How can a binder grip a surface that mixes acidic side chains with aromatic rings and exposed backbone? Carboxylates and peptide groups give up water reluctantly unless they find new partners, while rings offer faces to pack against. This site on the bacterial divalent-cation tolerance protein CutA presents all three to a nanobody.

Target sequence: MAPTALVVLTTLATDADARTLVTALLAERLIACGTLLPAGRSLYRWEGEVSEESEVVVLLKTDVSRWEALCRAVRERHPYEVPELLALRVDQGFEPYLSWLTSEVVG

Starting nanobody: EVQLLESGGGLVQPGGSLRLSCAASGFTFSEYAMSWVRQAPGKGPEWVSGIKSKTGSTYYARSVEGRFTISRDNSKNTLYLQMNSLRAEDTAVYYCAKHSGRRDIRNESYLDHRGQGTLVTVSS

A model of the two together, with the target as the first chain:
């Protein structure tokens, strides 16, 4: 049976914002882990031109069973009007890690 | 054409209260995050507060947190700022501002329109 774990992508403007969000989501047991990557660059169209800005990419680790609650919490807490929130289904994983992940968000 | 018309400013004593209003037109108000920005004499603009369109979540600058309350009434296309416990340092022209896009509503770089402003003077 395929894992039910999710890696969820989101971005924030600063490390501090990312730490605030991840800390809140951990406290609500909506994620098992949040990994903050070093600030990267995002390119996007704005007002007809390509803009480039620094963002912190965050990898949230959770379970499918928490997806809807996670979405609600992120919509409420994330400072962006429409935040990036993309779930990637885990195809295979190291079973002891997957068990730990489930226990953190279910139990 | 986007139009934002602020009102409700005036002279008030320290510790007093004022309620600012912003009448919005020329866009679908309910689809955009909105902010209040202020500019004190001789200073640059300072973002004060913002409110998301989708969830209604509110955000405040540290200088006003606990004293100011932003709200919106989508049926009236109106943005509000309730200002309590006013201090002399709150003296400024207050501007209603519209966000564009999906980004951080606290970042004034994403504001694409603002109104003419309404003056708030806090003086004894």
């Amino acid at each position: 049976m395929a894992p039910t774990a999710l890696v969820v992508l989101t971005t924030l403007a600063t490390d501090a914002d990312a730490r605030t969000l991840v800390t809140a989501l951990l406290a609500e047991r909506l994620i098992a882990c949040g990994t903050l990557l070093p600030a990267g660059r995002s390119l996007y169209r704005w007002e007809g031109e390509v803009s480039e800005e620094s963002e912190v990419v965050v990898l949230l680790k959770t379970d499918v069973s928490r997806w809807e609650a996670l979405c609600r919490a992120v919509r409420e807490r994330h400072p962006y009007e429409v935040p990036e929130l993309l779930a990637l289904r885990v195809d295979q994983g190291f079973e002891p890690y997957l068990s730990w992940l489930t226990s953190e968000v279910v139990g | 054409e986007v139009q934002l018309l602020e009102s409700g400013g005036g002279l008030v004593q320290p510790g007093g209260s004022l309620r600012l209003s912003c009448a919005a037109s020329g866009f679908t108000f309910s689809e955009y995050a909105m902010s209040w920005v202020r500019q004190a004499p001789g200073k640059g603009p300072e973002w004060v507060s913002g409110i998301k369109s989708k969830t209604g979540s509110t955000y405040y600058a540290r200088s006003v947190e606990g004293r100011f309350t932003i709200s919106r009434d989508n049926s009236k296309n109106t943005l509000y700022l309730q200002m309590n416990s006013l201090r002399a340092e709150d003296t400024a022209v207050y501007y209603c501002a519209k966000h564009s896009g999906r980004r951080d509503i606290r970042n004034e770089s994403y504001l694409d329109h603002r109104g003419q402003g309404t003056l708030v003077t806090v003086s004894s």

All structures and binding outcomes here come from computation, and none has been measured. Residues are numbered sequentially along each chain, not by an antibody scheme. Each variant edits the baseline, the best nanobody design so far.

What does p.Ile105Ser + p.Asp112Asn do in CDR3?

Result: Predicted binding is greatly reduced. In the baseline, Ile105 makes a backbone hydrogen bond with target Pro79 and rests against target Glu81, while binder Asp112 lies near the like-charged target Glu47. The variant cannot be placed reliably. Lost isoleucine packing may outweigh any relief of repulsion, but the edits are not separated.

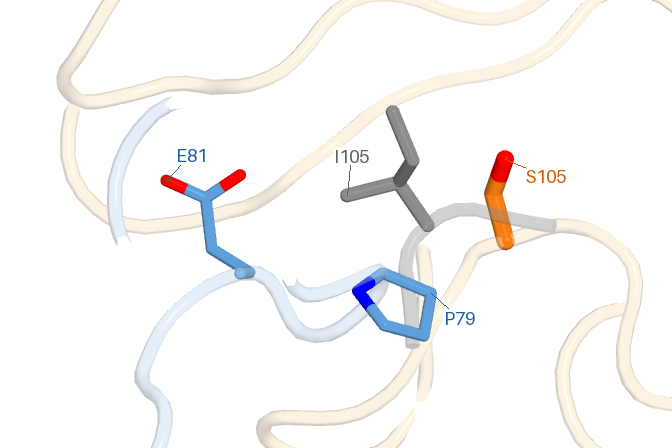
The edit p.Ile105Ser beside target Pro79 and Glu81, with the old side chain gray, the new one orange and target residues blue. These views use one predicted model apiece and draw its polar contacts as dashes; some don't hold up in repeat predictions, and the text doesn't count them.

How does the CDR3 pair p.Asp104Val + p.Ser109Lys fare?

Result: Predicted affinity is much lower. Binder Asp104 sits against target Pro79 and Tyr80, close to the acidic Asp17, and binder Ser109 only grazes target Trp46. Removing a like charge looks attractive, yet no dependable complex emerges to show which edit does the harm.

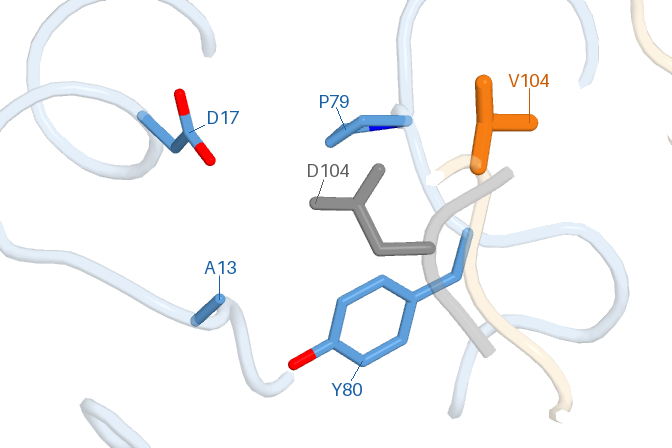
The edit p.Asp104Val with target Asp17, Pro79 and Tyr80.

What follows from reversing a CDR2 charge with p.Lys52Glu?

Result: The edit is predicted to be severely damaging, and the binding position becomes uncertain. Binder Lys52 hydrogen-bonds to the backbone of target Arg75, His78 and Tyr80 and lies against Glu81. Glutamate cannot donate to backbone carbonyls and would probably repel that neighbouring acid.

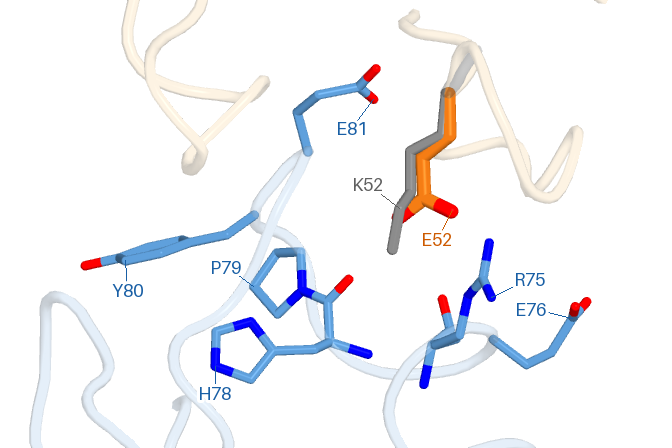
The p.Lys52Glu variant laid onto the earlier design's pose, near target Arg75, His78, Tyr80 and Glu81.

What happens with two larger CDR3 side chains, p.Ser100Met + p.Asp104Phe?

Result: Predicted binding is sharply reduced. Binder Ser100 brushes target Trp46 and Glu47, and binder Asp104 meets target Pro79 and Tyr80. The added bulk may not fit, though without a trustworthy pose this is conjecture.

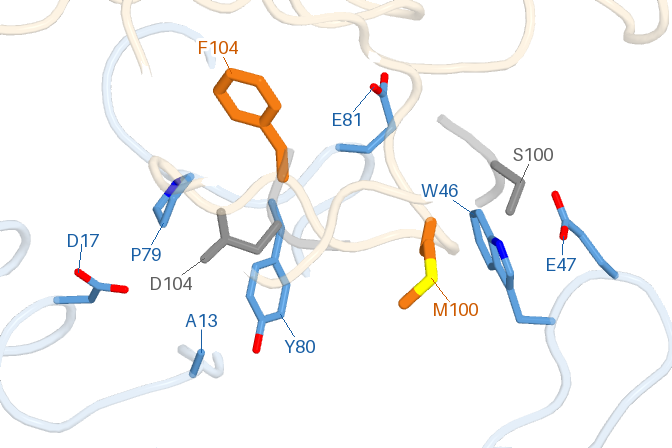
The edits p.Ser100Met + p.Asp104Phe among target Trp46, Glu47, Pro79 and Tyr80.

And p.Ser100Thr by itself?

Result: Predicted binding is essentially unchanged, so the baseline keeps serine. Threonine, with its extra methyl group, turns a glancing contact with target Trp46 into packing, without evident benefit.

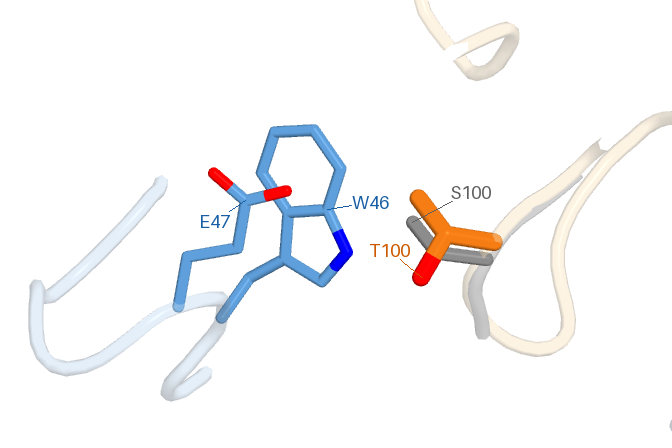
The edit p.Ser100Thr beside target Trp46 and Glu47.

What comes of exchanging CDR2 aromatics through p.Tyr59Trp?

Result: Predicted binding is improved, and Trp59 enters the baseline. The tyrosine hydrogen-bonds to the backbone of target Glu76, Arg77 and His78 and touches Pro79. Tryptophan gives up those bonds and lies across Arg77, His78 and Pro79. Broad packing seems worth more here than hydrogen bonds that water could also supply.

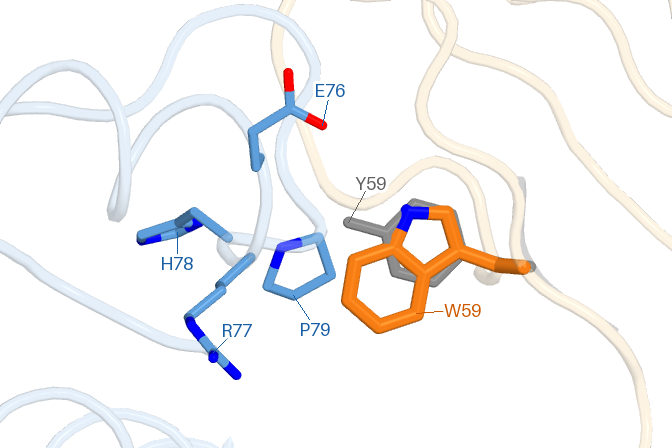
The edit p.Tyr59Trp along target Glu76, Arg77, His78 and Pro79.

What is the effect of removing two hydroxyls with p.Ser57Ile + p.Tyr110Phe?

Result: Predicted affinity is lower. Ser57 in CDR2 hydrogen-bonds to target Glu76, and Tyr110 in CDR3 to target Glu53. Both replacements offer those partners only packing, although binder Arg102 gains contact with target Trp46. Covering a carboxylate without supplying a donor may be costly, but either edit could be responsible.

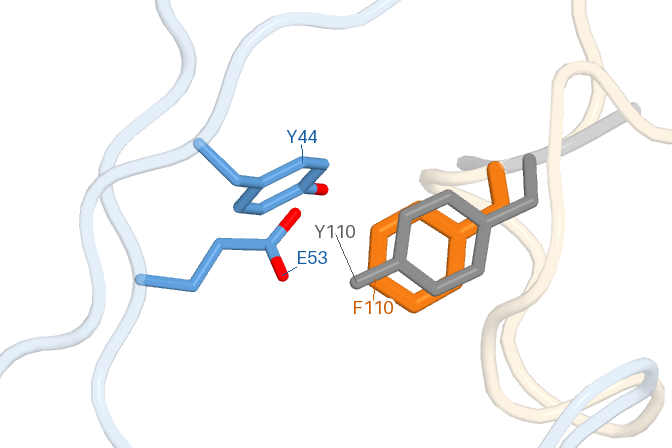
The edit p.Tyr110Phe with target Tyr44 and Glu53.

How does the interface respond to p.Thr55Trp + p.Arg103Gly?

Result: The pair is predicted to be advantageous, and both edits are carried forward. In CDR2, Trp55 takes over threonine's contact with target Arg75. In CDR3, Gly103 keeps the backbone bond to target Glu81 but loses arginine's packing against target Tyr44 and Tyr80 and its salt bridge to Glu55. The neighbouring binder Arg102 picks up those very contacts, suggesting that one arginine suffices here. Elsewhere, binder Ser57 loses its bond to the target Glu76 backbone, and binder Asp112 is no longer close to target Glu47. This variant alone cannot apportion the gain.

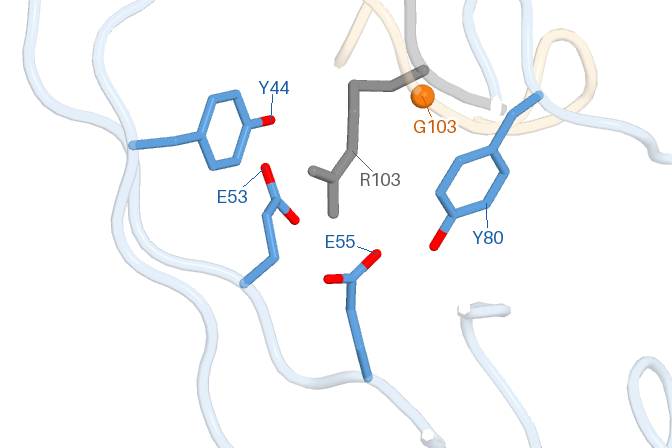
The edit p.Arg103Gly with target Tyr44, Glu53, Glu55 and Tyr80.

What do the CDR3 edits p.Gly101Ser + p.Asp104Glu bring?

Result: Modelled binding is reduced. Ser101 makes only faint contact, and Glu104 still places a negative charge by target Asp17. Binder Arg102 leaves target Tyr80 and binder Arg106 leaves target Pro79. These losses may outweigh new contacts, such as a hydrogen bond from binder Tyr32 to target Glu47.

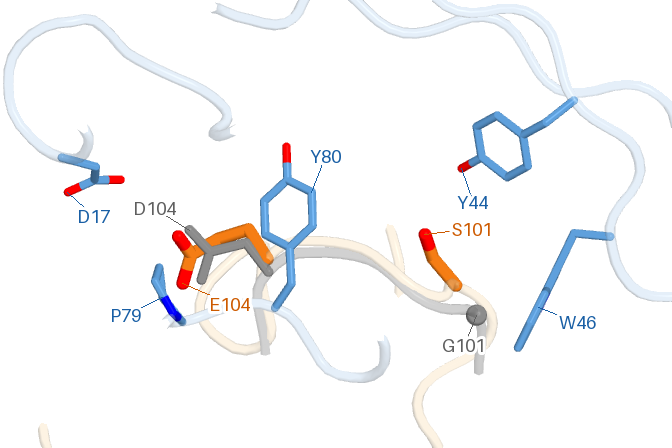
The edits p.Gly101Ser + p.Asp104Glu among target Asp17, Trp46, Pro79 and Tyr80.

What does p.Arg102Ser do?

Result: Predicted affinity is far lower. Serine preserves the backbone pairing with target Glu81 and Val82, but reaches neither the rings of target Tyr44, Trp46 and Tyr80 nor the charge of Glu55. Arginine's long side chain and cationic tip appear to serve both kinds of partner at once.

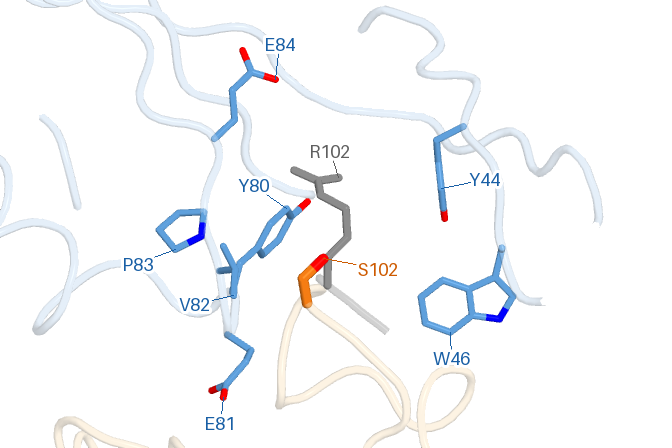
The edit p.Arg102Ser near target Tyr44, Trp46, Tyr80 and Val82.

What about p.Trp59Tyr + p.Arg102Pro?

Result: This combination is predicted to be highly damaging. Pro102 retains the backbone pairing and touches target Tyr44, Trp46 and Val82, but loses Tyr80 and the Glu55 salt bridge. Binder Tyr59 regains hydrogen bonds to the target backbone while giving up Arg77. The missing charge probably matters, though the return to tyrosine may contribute.

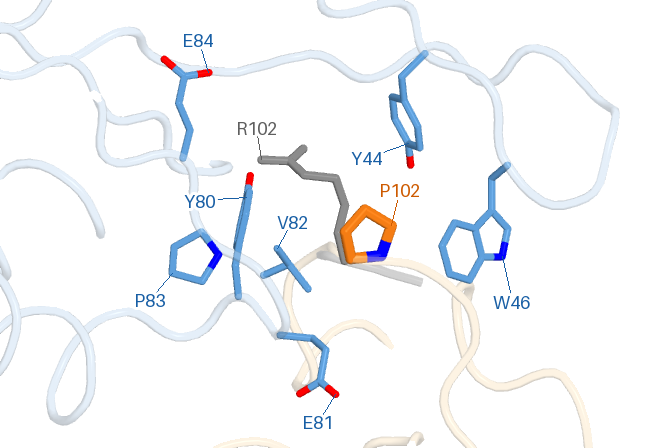
The edit p.Arg102Pro near target Tyr44, Trp46, Tyr80 and Val82.

How does p.Trp59Phe compare with the baseline?

Result: It is predicted to be tolerated, with no clear gain, and Trp59 stays. Phenylalanine covers the same target residues, Arg77, His78 and Pro79, suggesting that a nonpolar ring face is what counts.

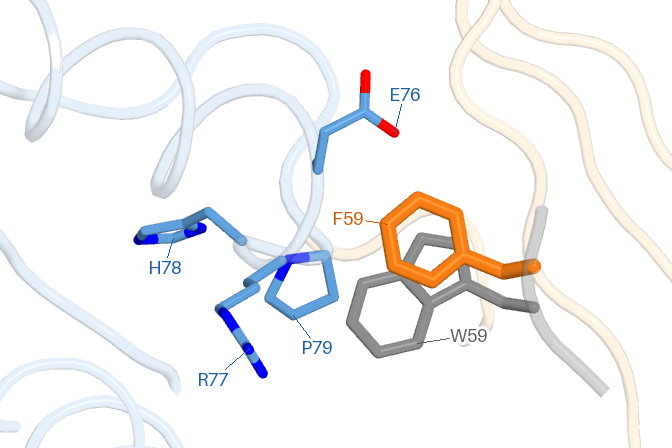
The edit p.Trp59Phe along target Arg77, His78 and Pro79.

Where does p.Trp59Leu + p.Arg106Asn lead?

Result: Computed binding is greatly reduced, with no reliable docking arrangement. The edits remove both the ring that covers target Arg77 to Pro79 and the CDR3 arginine that forms a salt bridge with target Asp17. Either loss could explain the outcome.

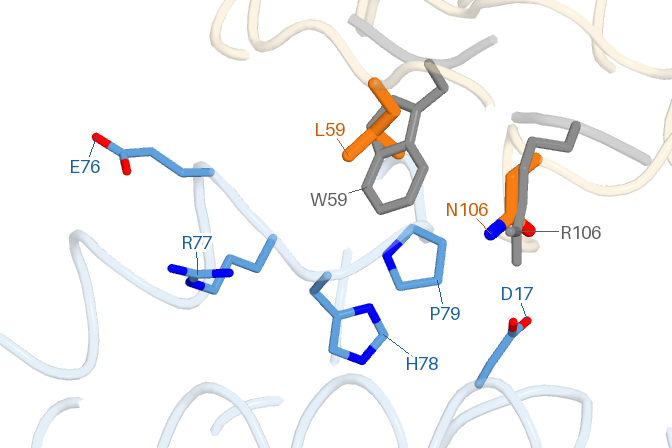
The edits p.Trp59Leu + p.Arg106Asn with target Asp17, Arg77, His78 and Pro79.

What does p.Ser57Val change in CDR2?

Result: Predicted affinity is higher, and Val57 joins the baseline. By now the serine only skims target Arg75 and Glu76, so there is little to lose, and valine's branched side chain settles against both. Binder Ser100 also gains a hydrogen bond to target Trp46. The earlier isoleucine is no direct comparison, since it replaces a serine that is still hydrogen-bonded and comes with a second edit.

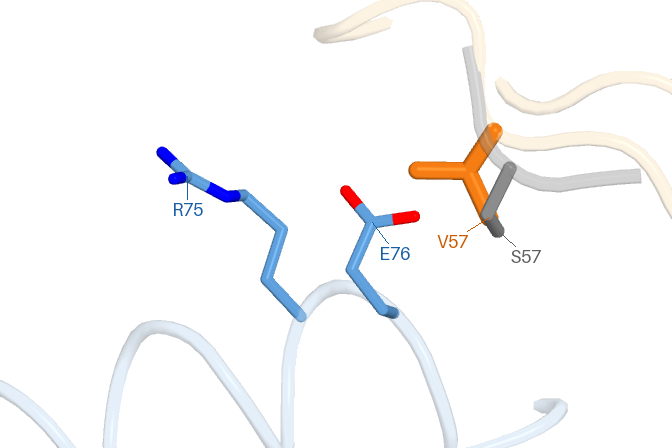
The edit p.Ser57Val beside target Arg75 and Glu76.

What happens when p.Trp55Thr restores the original residue?

Result: Predicted binding is reduced. Threonine still touches target Arg75, but binder Val57 no longer does. This single edit shows that Trp55 contributes in the present baseline, perhaps by offering the arginine a broad face and holding it near the valine.

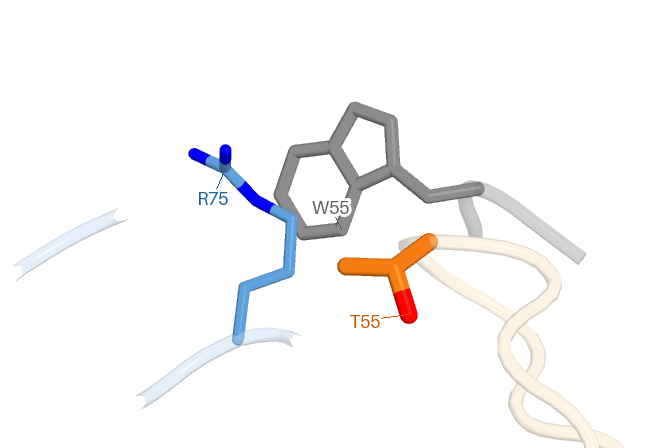
The edit p.Trp55Thr beside target Arg75.

How does p.His99Phe, near the start of CDR3, fare?

Result: It is predicted to be advantageous and is kept. The histidine has no stable contact with the target, whereas phenylalanine packs against target Glu81, which also gains a hydrogen bond from the backbone of Ala33 in CDR1. A snugger setting for this glutamate plausibly outweighs two losses: binder Arg102's side-chain bond to the target Val82 backbone, and binder Arg106's contact with target Pro79.

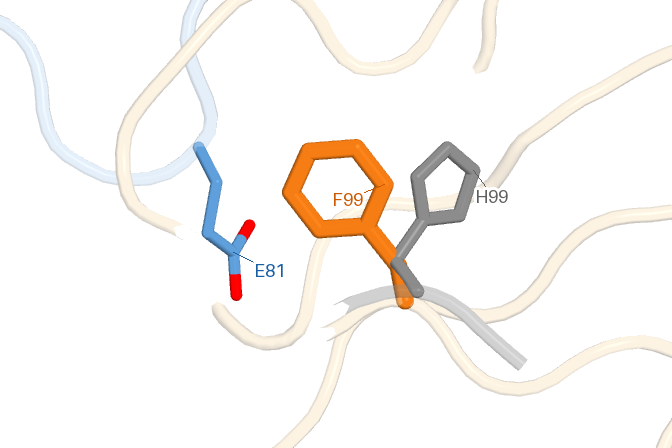
The edit p.His99Phe beside target Glu81.

What does a ring introduced by p.Gly101Tyr do?

Result: Predicted affinity is much lower. Where glycine scarcely meets the target, tyrosine hydrogen-bonds to target Tyr44 and packs against it and Trp46. However, binder Ala33 and Phe99 lose target Glu81, and binder Ser100 loses its bond to target Trp46. The ring seems to win its contacts by displacing more valuable ones.

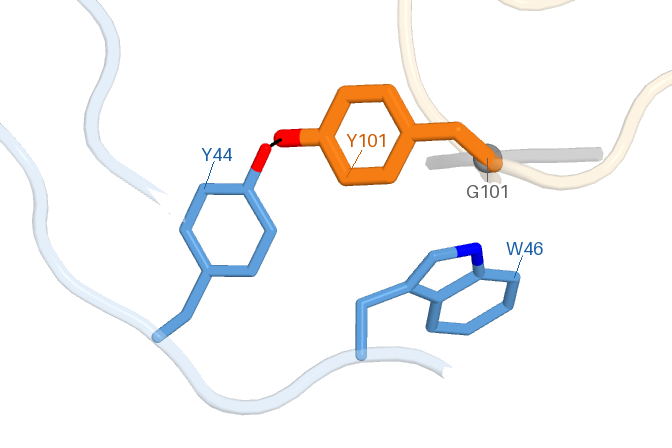
The edit p.Gly101Tyr with target Tyr44 and Trp46.

What is the outcome of p.Ser53Lys + p.Ser100Thr?

Result: Predicted binding is strongly reduced. In CDR2, Lys53 keeps the backbone bond to target Glu81 but loses serine's side-chain bond and forms no salt bridge. Binder Ala33 and Phe99 also disengage from that glutamate, and Thr100 lacks serine's bond to target Glu47. Since threonine alone is tolerated in an earlier baseline, crowding by lysine is the likelier cause.

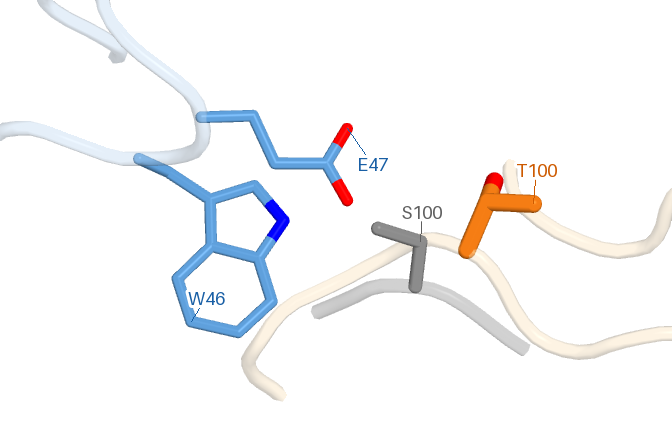
The edit p.Ser100Thr near target Trp46 and Glu47.

The best design carries p.Thr55Trp + p.Ser57Val + p.Tyr59Trp + p.His99Phe + p.Arg103Gly. Its predicted binding is greatly improved over the start, and its interface is modelled with confidence.

Final nanobody: EVQLLESGGGLVQPGGSLRLSCAASGFTFSEYAMSWVRQAPGKGPEWVSGIKSKWGVTWYARSVEGRFTISRDNSKNTLYLQMNSLRAEDTAVYYCAKFSGRGDIRNESYLDHRGQGTLVTVSS

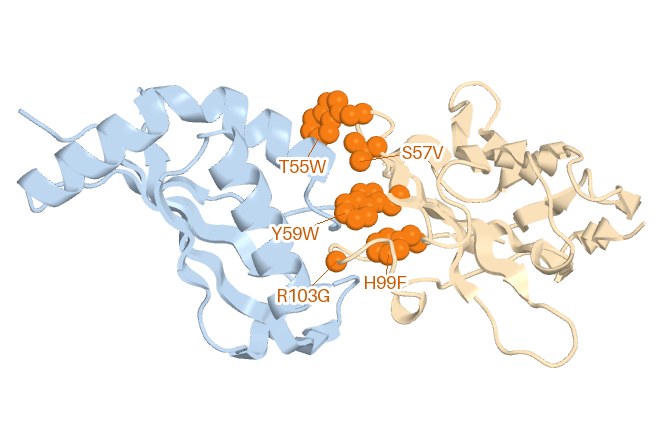
The whole final complex, with the target pale blue, the binder pale orange and side chains that differ from the start as orange spheres.

What, then, does this target want? The predictions favor a CDR3 whose backbone at positions 102, 103 and 105 pairs with target Pro79, Glu81 and Val82. They favor arginine at binder position 102, reaching across the target's rings to Glu55, with glycine on either side. Target Glu81 is best served by hydrogen bonds from the binder's small Ser53 and the Ala33 backbone, together with packing from Phe99. In CDR2, the preference is for Lys52 as a donor to the target backbone, Trp55 and Val57 against target Arg75, and tryptophan or phenylalanine at position 59.

Binder Asp104, Ile105, Arg106 and Tyr110 also seem worth keeping, the last two as partners for target Asp17 and Glu53, although the evidence for all four comes from paired edits. The predictions disfavor an acid at binder position 52, a short uncharged residue at 102, and bulk at 101 or, probably, 53. An added contact or an opposite charge is not expected to help if it disturbs the arrangement around target Glu81.